Scientist: A tryptophan sits among isoleucines and a phenylalanine at this site on an HTH LytTR-type domain-containing protein from Bacteroidota. The starting design is a 64-residue minibinder with four helices.

Target: MKKIPLHKDDIQLIRQTIFSATQYIFIPVERSFLRLFLCDIIWIEAAGSYVKFHTFHGIYLSLFNLKEAMNRLPADKFSRINQSVIINIIWIDWFDKDQMILANGLPFGFGKDGKKDLIQKIYIL

Starting binder: SRDERRARRLGRRLARKYGLTADELVLAIGAEPGMASTAAYLYVLLFPDGPSPPFKAWFREAVR

Modelled complex:
């Protein structure tokens, strides 16, 4: 990544403009609630009694399950594509009948109703 | 959305201000601490045809 000296005011302005276009949630992390902007979430996976939020800031462990996560997330922005995985739709690169690929190259297989759930949310015009 | 259109216009204005292409601007924003998701989201807004190979490589590093 090449660094160009951008003015702090410009950086702050574009950050504020992007974050006003997105939503946030609070997730429980240990004894606290962490504010997490939805654009920071890349994908979420089941990890035993916890779920892992894979974000641009690292992985956060939160004590609940994917069903609860899906109920709390905007249904039009996230899709549970299999038993173990919820995807943030904005970060999808492409998908076909068998798999979905995120913009970072990670592949995921579709579970029973996962492809149908995704297609219902992305609108083909 | 209205906020997305505003972000696109701001991104193009900043690219002109710094003499950068849109690709170069997005990468420069992403190099700032805590700005990876902002840069990635802005990229999606500016390039509806999909991510470039340099952006895919950068995104892969940012979320590793």
């Amino acid at each position: 990544m090449k660094k160009i000296p951008l003015h702090k005011d410009d950086i702050q302005l574009i950050r504020q403009t992007i974050f006003s276009a997105t939503q946030y949630i609070f997730i429980p992390v240990e004894r606290s609630f962490l504010r997490l902007f939805l654009c920071d979430i890349i994908w979420i996976e089941a990890a035993g009694s916890y779920v892992k939020f894979h974000t641009f800031h690292g992985i956060y462990l939160s004590l609940f399950n994917l069903k609860e996560a899906m109920n709390r997330l905007p249904a039009d922005k996230f899709s549970r594509i299999n038993q173990s995985v919820i995807i943030n739709i904005i970060w999808i690169d492409w998908f076909d009948k068998d798999q979905m690929i995120l913009a970072n190259g990670l592949p995921f297989g579709f579970g029973k109703d996962g492809k149908k759930d995704l297609i219902q949310k992305i609108y083909i015009l | 959305s209205r906020d997305e259109r505003r972000a696109r216009r701001l991104g193009r204005r900043l690219a002109r201000k710094y003499g950068l292409t849109a690709d170069e601007l997005v990468l420069a924003i992403g190099a700032e601490p805590g700005m990876a998701s902002t840069a990635a989201y802005l990229y999606v807004l500016l390039f509806p045809d999909g991510p470039s190979p340099p952006f895919k490589a950068w995104f892969r590093e940012a979320v590793r």

How do they fit together?

Colleague: That tryptophan is the target's W91. Binder helices 3 and 4 cover it and the target's F56, while helices 1 and 2 lie along the target's N-terminal region. All structures and outcomes here are model predictions, with no experimental test behind them.

Scientist: What does K to V at position 56, in binder helix 4, do?

Colleague: It underperforms the starting design in silico. The lysine packs against the target's D93 and forms a salt bridge with it, whereas valine only grazes the target's A103. Losing that charge pair probably explains the drop.

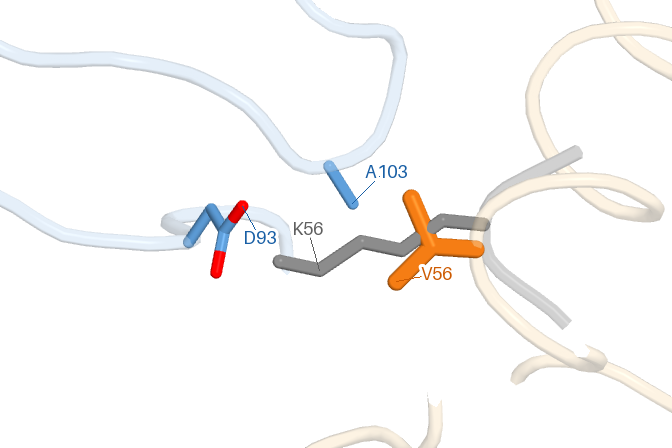
K to V at position 56 near target D93 and A103, with the old side chain gray, the new one orange and target residues blue. Only one of the repeated predictions is pictured each time, with dashes for its possible hydrogen bonds; the text counts only contacts that most of the models share.

Scientist: And L to E at position 10, in helix 1?

Colleague: The variant ties with the start in silico and is not kept. Leucine rests on the target's L13 and I14; glutamate just brushes those and T17. This hydrophobic contact seems to contribute little.

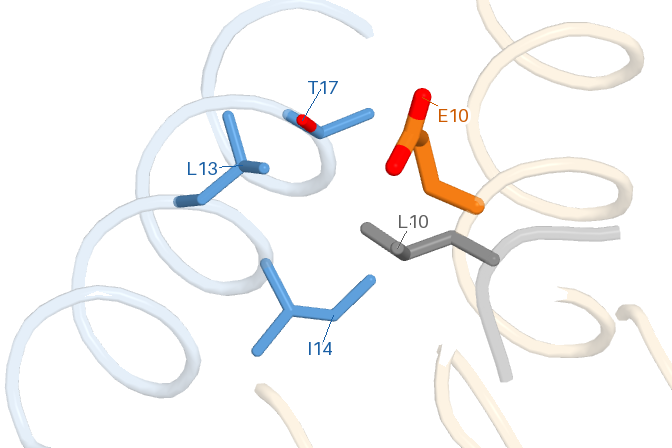
L to E at position 10, with target L13, I14 and T17.

Scientist: How about S to N at position 37, in helix 3?

Colleague: That underperforms in silico. Serine nestles against the target's C39, D40 and F56 and hydrogen-bonds to D40. With asparagine, the binder has no reliable predicted placement, so the larger side chain may not fit.

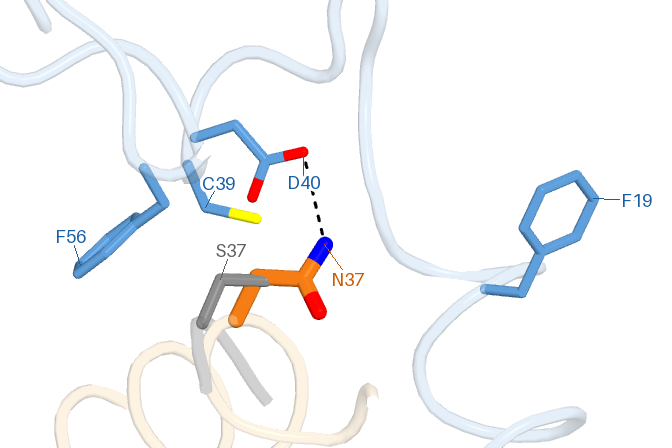
S to N at position 37, with target F19, C39, D40 and F56.

Scientist: In the same helix, what about V to L at position 44?

Colleague: It outperforms the start in silico and becomes the current lead. Valine touches the target's W91, and leucine reaches I90 as well. The extra carbon plausibly covers more of this hydrophobic patch.

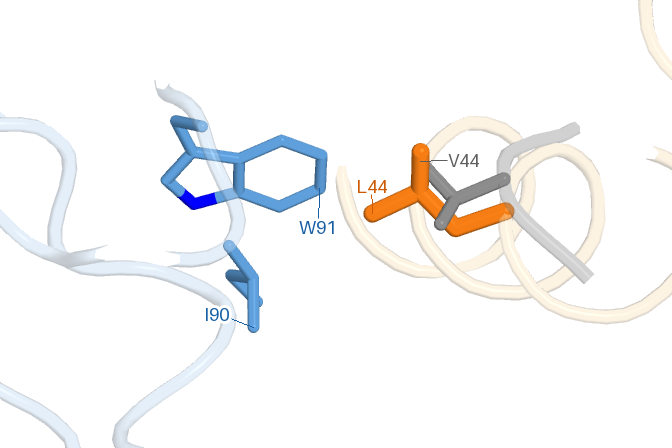
V to L at position 44, with target I90 and W91.

Scientist: Suppose L to Y at position 20, in a loop, comes with I to P at position 29, in helix 2?

Colleague: In silico, the pair underperforms the current lead by a wide margin. Binder L20 lies against the target's I4, and binder I29 against I14, but the variant's docking is uncertain. Proline could disrupt the helix or tyrosine could crowd its neighbors; the two effects cannot be separated.

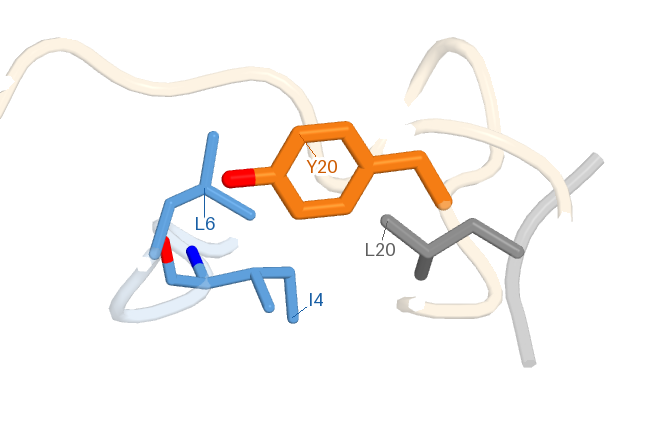
L to Y at position 20 near target I4 and L6, with the variant laid onto the earlier design's pose.

Scientist: What comes of P to F at position 51, in the loop before helix 4?

Colleague: This variant greatly outperforms the current lead in silico and replaces it. Proline hardly reaches the target's D93, while phenylalanine packs against W91, D93 and A103. The ring probably buries exposed surface around the tryptophan, making the loop a real part of the interface.

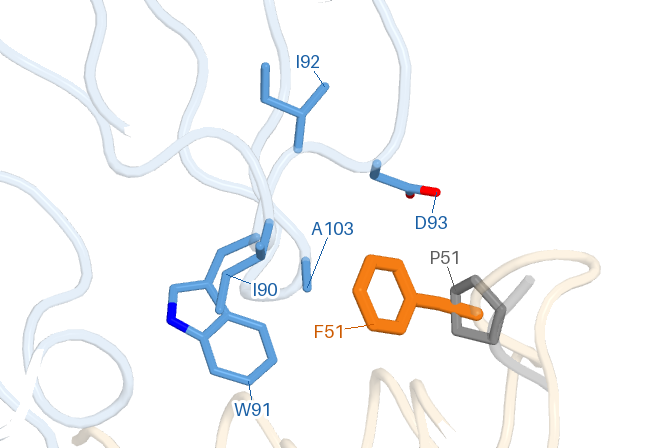
P to F at position 51, with target I90, W91, I92, D93 and A103.

Scientist: And T to P at position 38, early in helix 3?

Colleague: It comes out level in silico, so the current lead stands. Threonine contacts the target's I18, and proline adds F19 with no clear benefit. Proline is often tolerated in a helix's first turn, where its missing amide hydrogen matters less.

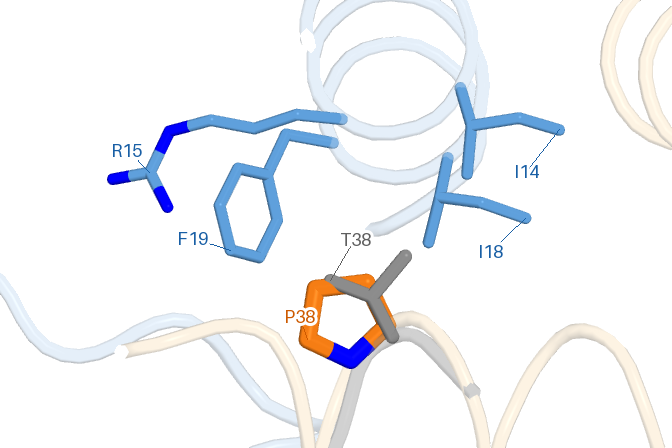
T to P at position 38, with target I14, R15, I18 and F19.

Scientist: What if E to F at position 32, in a loop, accompanies A to F at position 36, in helix 3?

Colleague: Together they underperform heavily in silico. Binder F32 keeps the glutamate's contact with the target's I11 and adds L6, while binder F36 meets the target's F56 as alanine does. Elsewhere, binder S37 loses the target's C39 and binder A40 loses F56. Added bulk may displace helix 3, though neither change can be singled out.

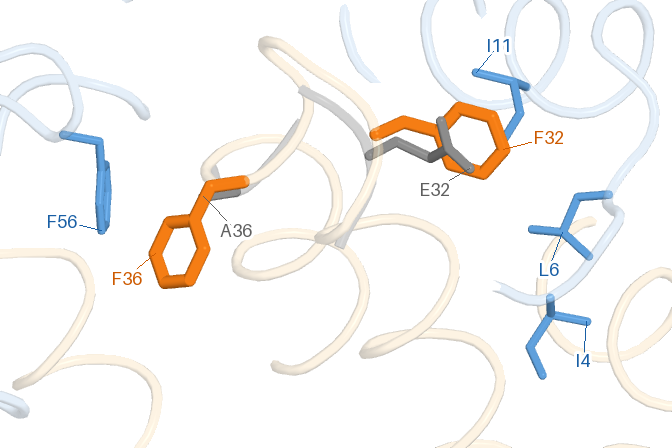
E to F at position 32 and A to F at position 36, with target I4, L6, I11 and F56.

Scientist: How does A to R at position 28, in helix 2, fare?

Colleague: It matches the current lead in silico and is set aside. Arginine retains alanine's packing on the target's L6 and hydrogen-bonds to the backbone of I4. Binder L20 loses its own contact with I4, perhaps offsetting the gain.

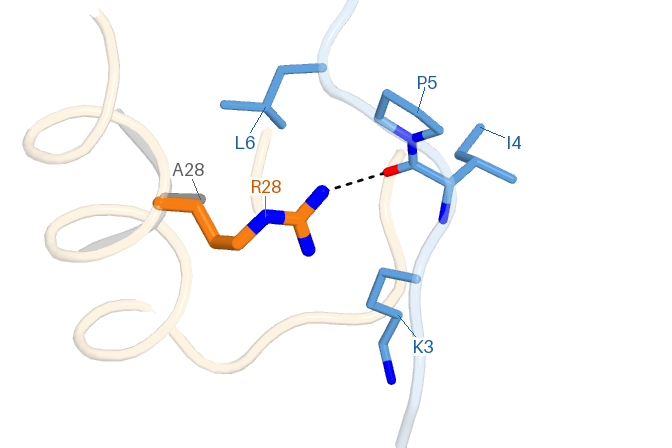
A to R at position 28, with target K3, I4, P5 and L6.

Scientist: What about Y to F at position 18, in helix 1?

Colleague: The variant underperforms sharply in silico. Tyrosine packs against the target's L6, H7 and D10, hydrogen-bonding to D10 and the H7 backbone. Phenylalanine keeps only the L6 contact. Since the change removes just the hydroxyl, those hydrogen bonds appear to anchor this end of the binder.

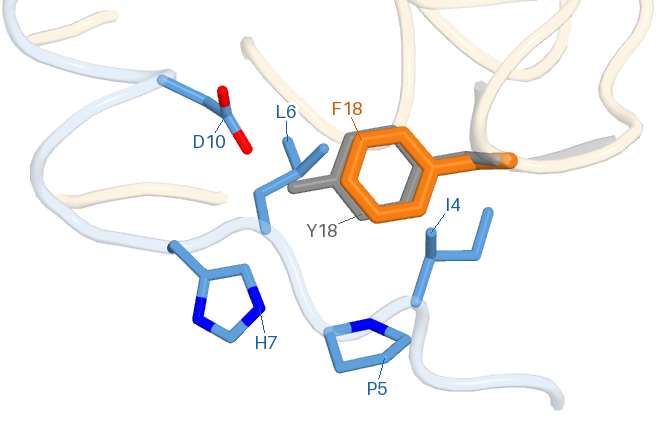
Y to F at position 18, with target I4, P5, L6, H7 and D10.

Scientist: And A to R at position 28 combined with T to P at position 38?

Colleague: The combination outperforms the current lead in silico and takes over, carrying L44 and F51 along. Arginine again adds a hydrogen bond to the target's I4 backbone, proline adds the target's F19, and binder Y18 now touches I4 too. Each change is neutral alone, so small gains may be adding up, but the contacts do not settle that.

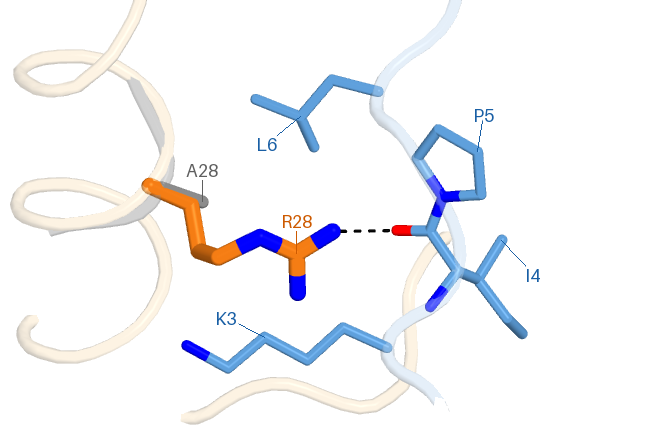
A to R at position 28 in the combined variant, with target K3, I4, P5 and L6.

Scientist: What happens with Y to T at position 18?

Colleague: It underperforms the new lead severely in silico. The tyrosine's network with the target's I4, L6, H7 and D10 gives way to an uncertain binding arrangement. Threonine has a hydroxyl but is probably too short to place it. Taken with the phenylalanine result, this suggests that both reach and hydrogen bonding matter.

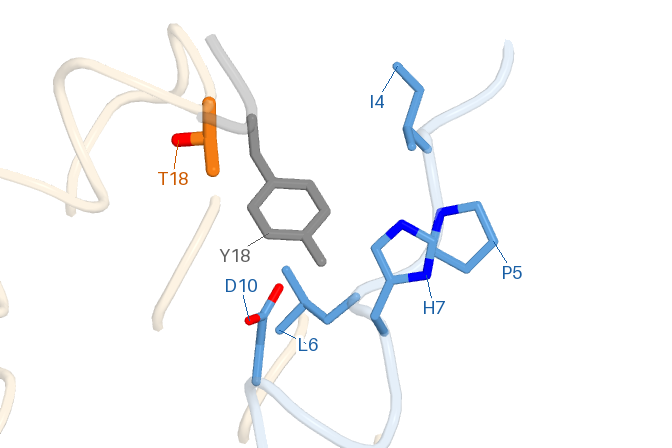
Y to T at position 18 near target I4, P5, L6, H7 and D10, with the variant laid onto the earlier design's pose.

Scientist: How about G to A at position 34, in a loop, with F to H at position 59, in helix 4?

Colleague: That pairing underperforms by a long way in silico. Glycine skims the target's R15, and alanine makes no consistent contact. Binder F59 sits among the target's F56, W91, A103 and N104, and histidine loses W91. A more polar ring may suit that pocket poorly, but alanine could also strain the loop.

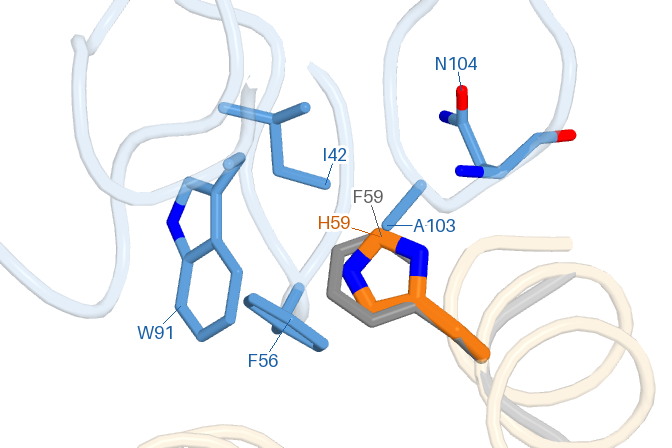
F to H at position 59, with target I42, F56, W91, A103 and N104.

Scientist: And F to K at position 59, by itself?

Colleague: In silico, lysine underperforms by a large margin. It still touches the target's W91 and hydrogen-bonds to the backbone of I90 and I92, but gives up F56, A103 and N104. A new salt bridge between binder E4 and target K77 suggests that the whole binder shifts.

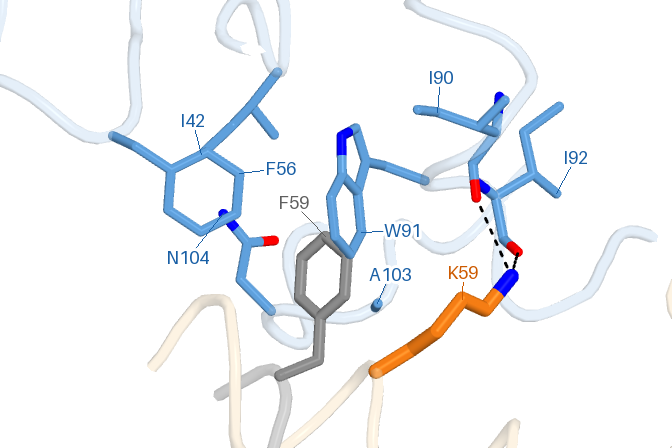
F to K at position 59, with target I42, F56, I90, W91, I92, A103 and N104.

Scientist: What about an uncharged side chain, F to Q at position 59?

Colleague: This also underperforms substantially in silico. Glutamine retains the target's W91 and A103 and hydrogen-bonds to the I90 backbone, but loses F56 and N104, and the binder again seems to move. Charge alone therefore cannot explain these results. The pocket apparently favors a nonpolar ring spanning F56 and W91.

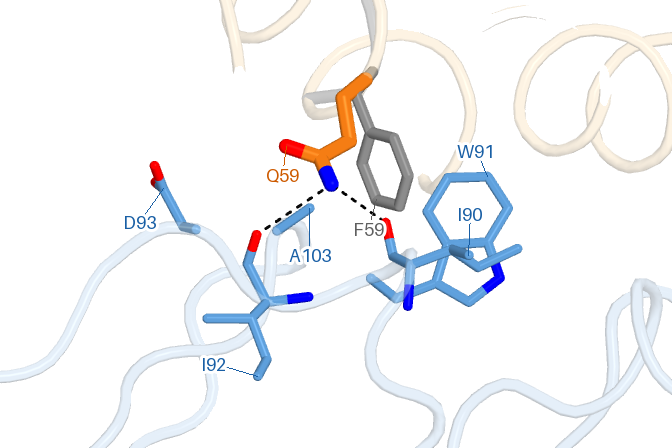
F to Q at position 59 near target I90, W91, I92, D93 and A103, with the old binder laid onto the new pose.

Scientist: Near the end of helix 4, what does V to S at position 63 do?

Colleague: It makes no real difference in silico, and valine stays. Valine touches the target's I42, F56 and N104, while serine touches only F56. The other contacts seem dispensable.

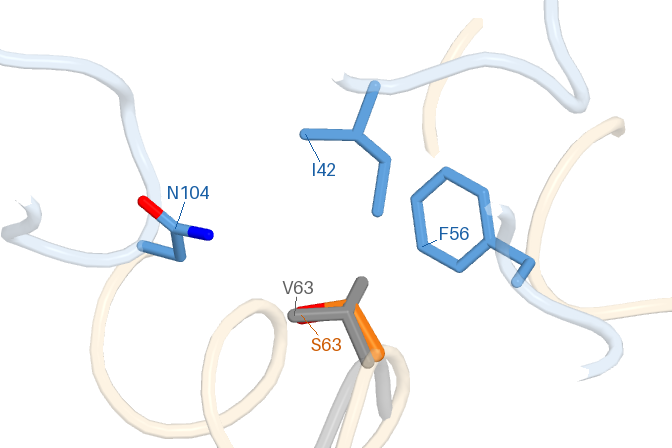
V to S at position 63, with target I42, F56 and N104.

Scientist: And L to I at position 44?

Colleague: The two are on a par in silico, so leucine remains. Isoleucine is similarly sized and hydrophobic, and it covers the same target residues, I90 and W91.

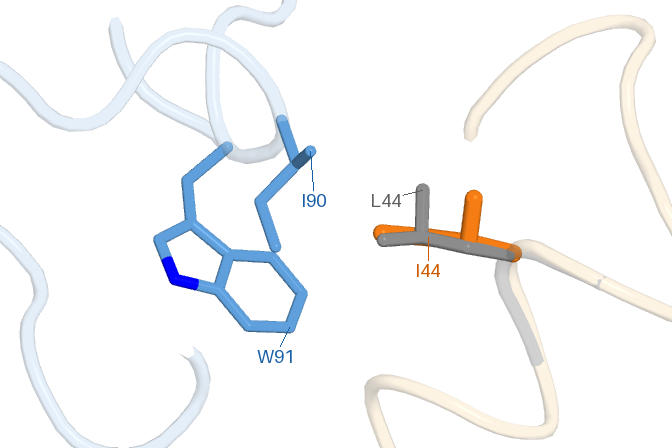
L to I at position 44, with target I90 and W91.

Scientist: How does L to F at position 44 compare?

Colleague: It neither outperforms nor underperforms in silico and is not adopted. Phenylalanine keeps the target's I90 but loses W91. Leucine, isoleucine and phenylalanine all reach I90, unlike the original valine, so that contact may be what counts here.

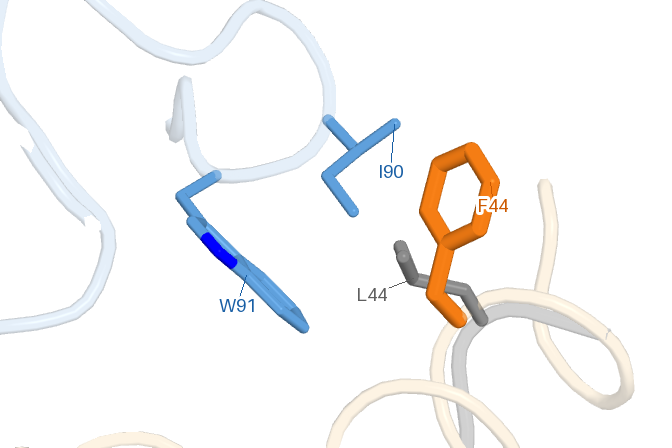
L to F at position 44, with target I90 and W91.

Scientist: What about V to H at position 63?

Colleague: The variant underperforms drastically in silico. Histidine retains the target's I42 and F56 but loses N104, as does binder R60. The contacts alone do not explain this, since serine at 63 also loses N104 harmlessly. Histidine's bulk may be the difficulty.

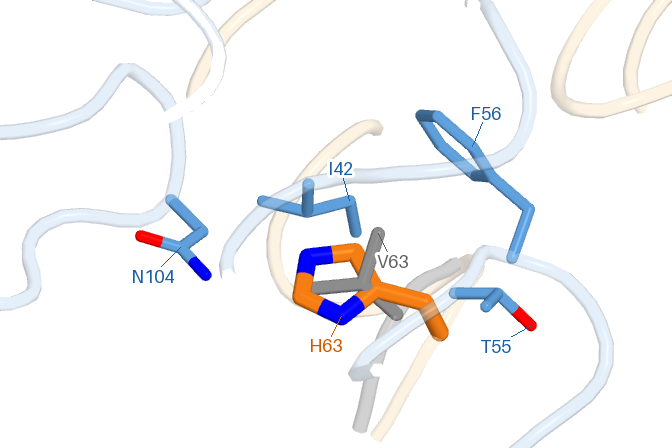
V to H at position 63, with target I42, T55, F56 and N104.

Scientist: Which design is best overall?

Colleague: The one carrying A to R at position 28, T to P at position 38, V to L at position 44 and P to F at position 51. It far outperforms the start in silico, and its interface is predicted with confidence.

Final binder: SRDERRARRLGRRLARKYGLTADELVLRIGAEPGMASPAAYLYLLLFPDGFSPPFKAWFREAVR

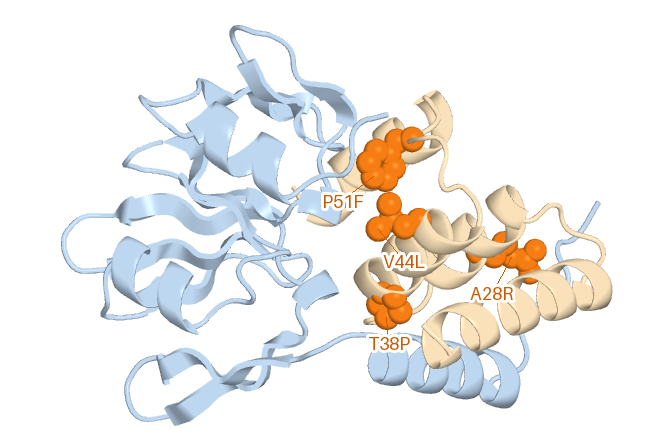
The final complex, with the target pale blue, the binder pale orange and side chains that differ from the start as orange spheres.

Scientist: So what does this target want from a binder?

Colleague: The predictions favor hydrophobic cover around the target's W91: phenylalanines at binder positions 51 and 59, and leucine, isoleucine or phenylalanine at 44 to reach the target's I90. They also favor well-placed polar partners, with binder Y18 bonding to the target's D10 and H7 backbone, binder S37 to D40, and binder K56 pairing with D93. Binder R28 and P38 help as a pair, while position 10 tolerates glutamate and 63 tolerates serine.

The predictions argue against removing or shortening the reach of the hydroxyl at binder position 18, putting polar side chains at 59, or introducing asparagine at 37 or histidine at 63. They also disfavor phenylalanines at 32 and 36 together, and tyrosine at 20 with proline at 29.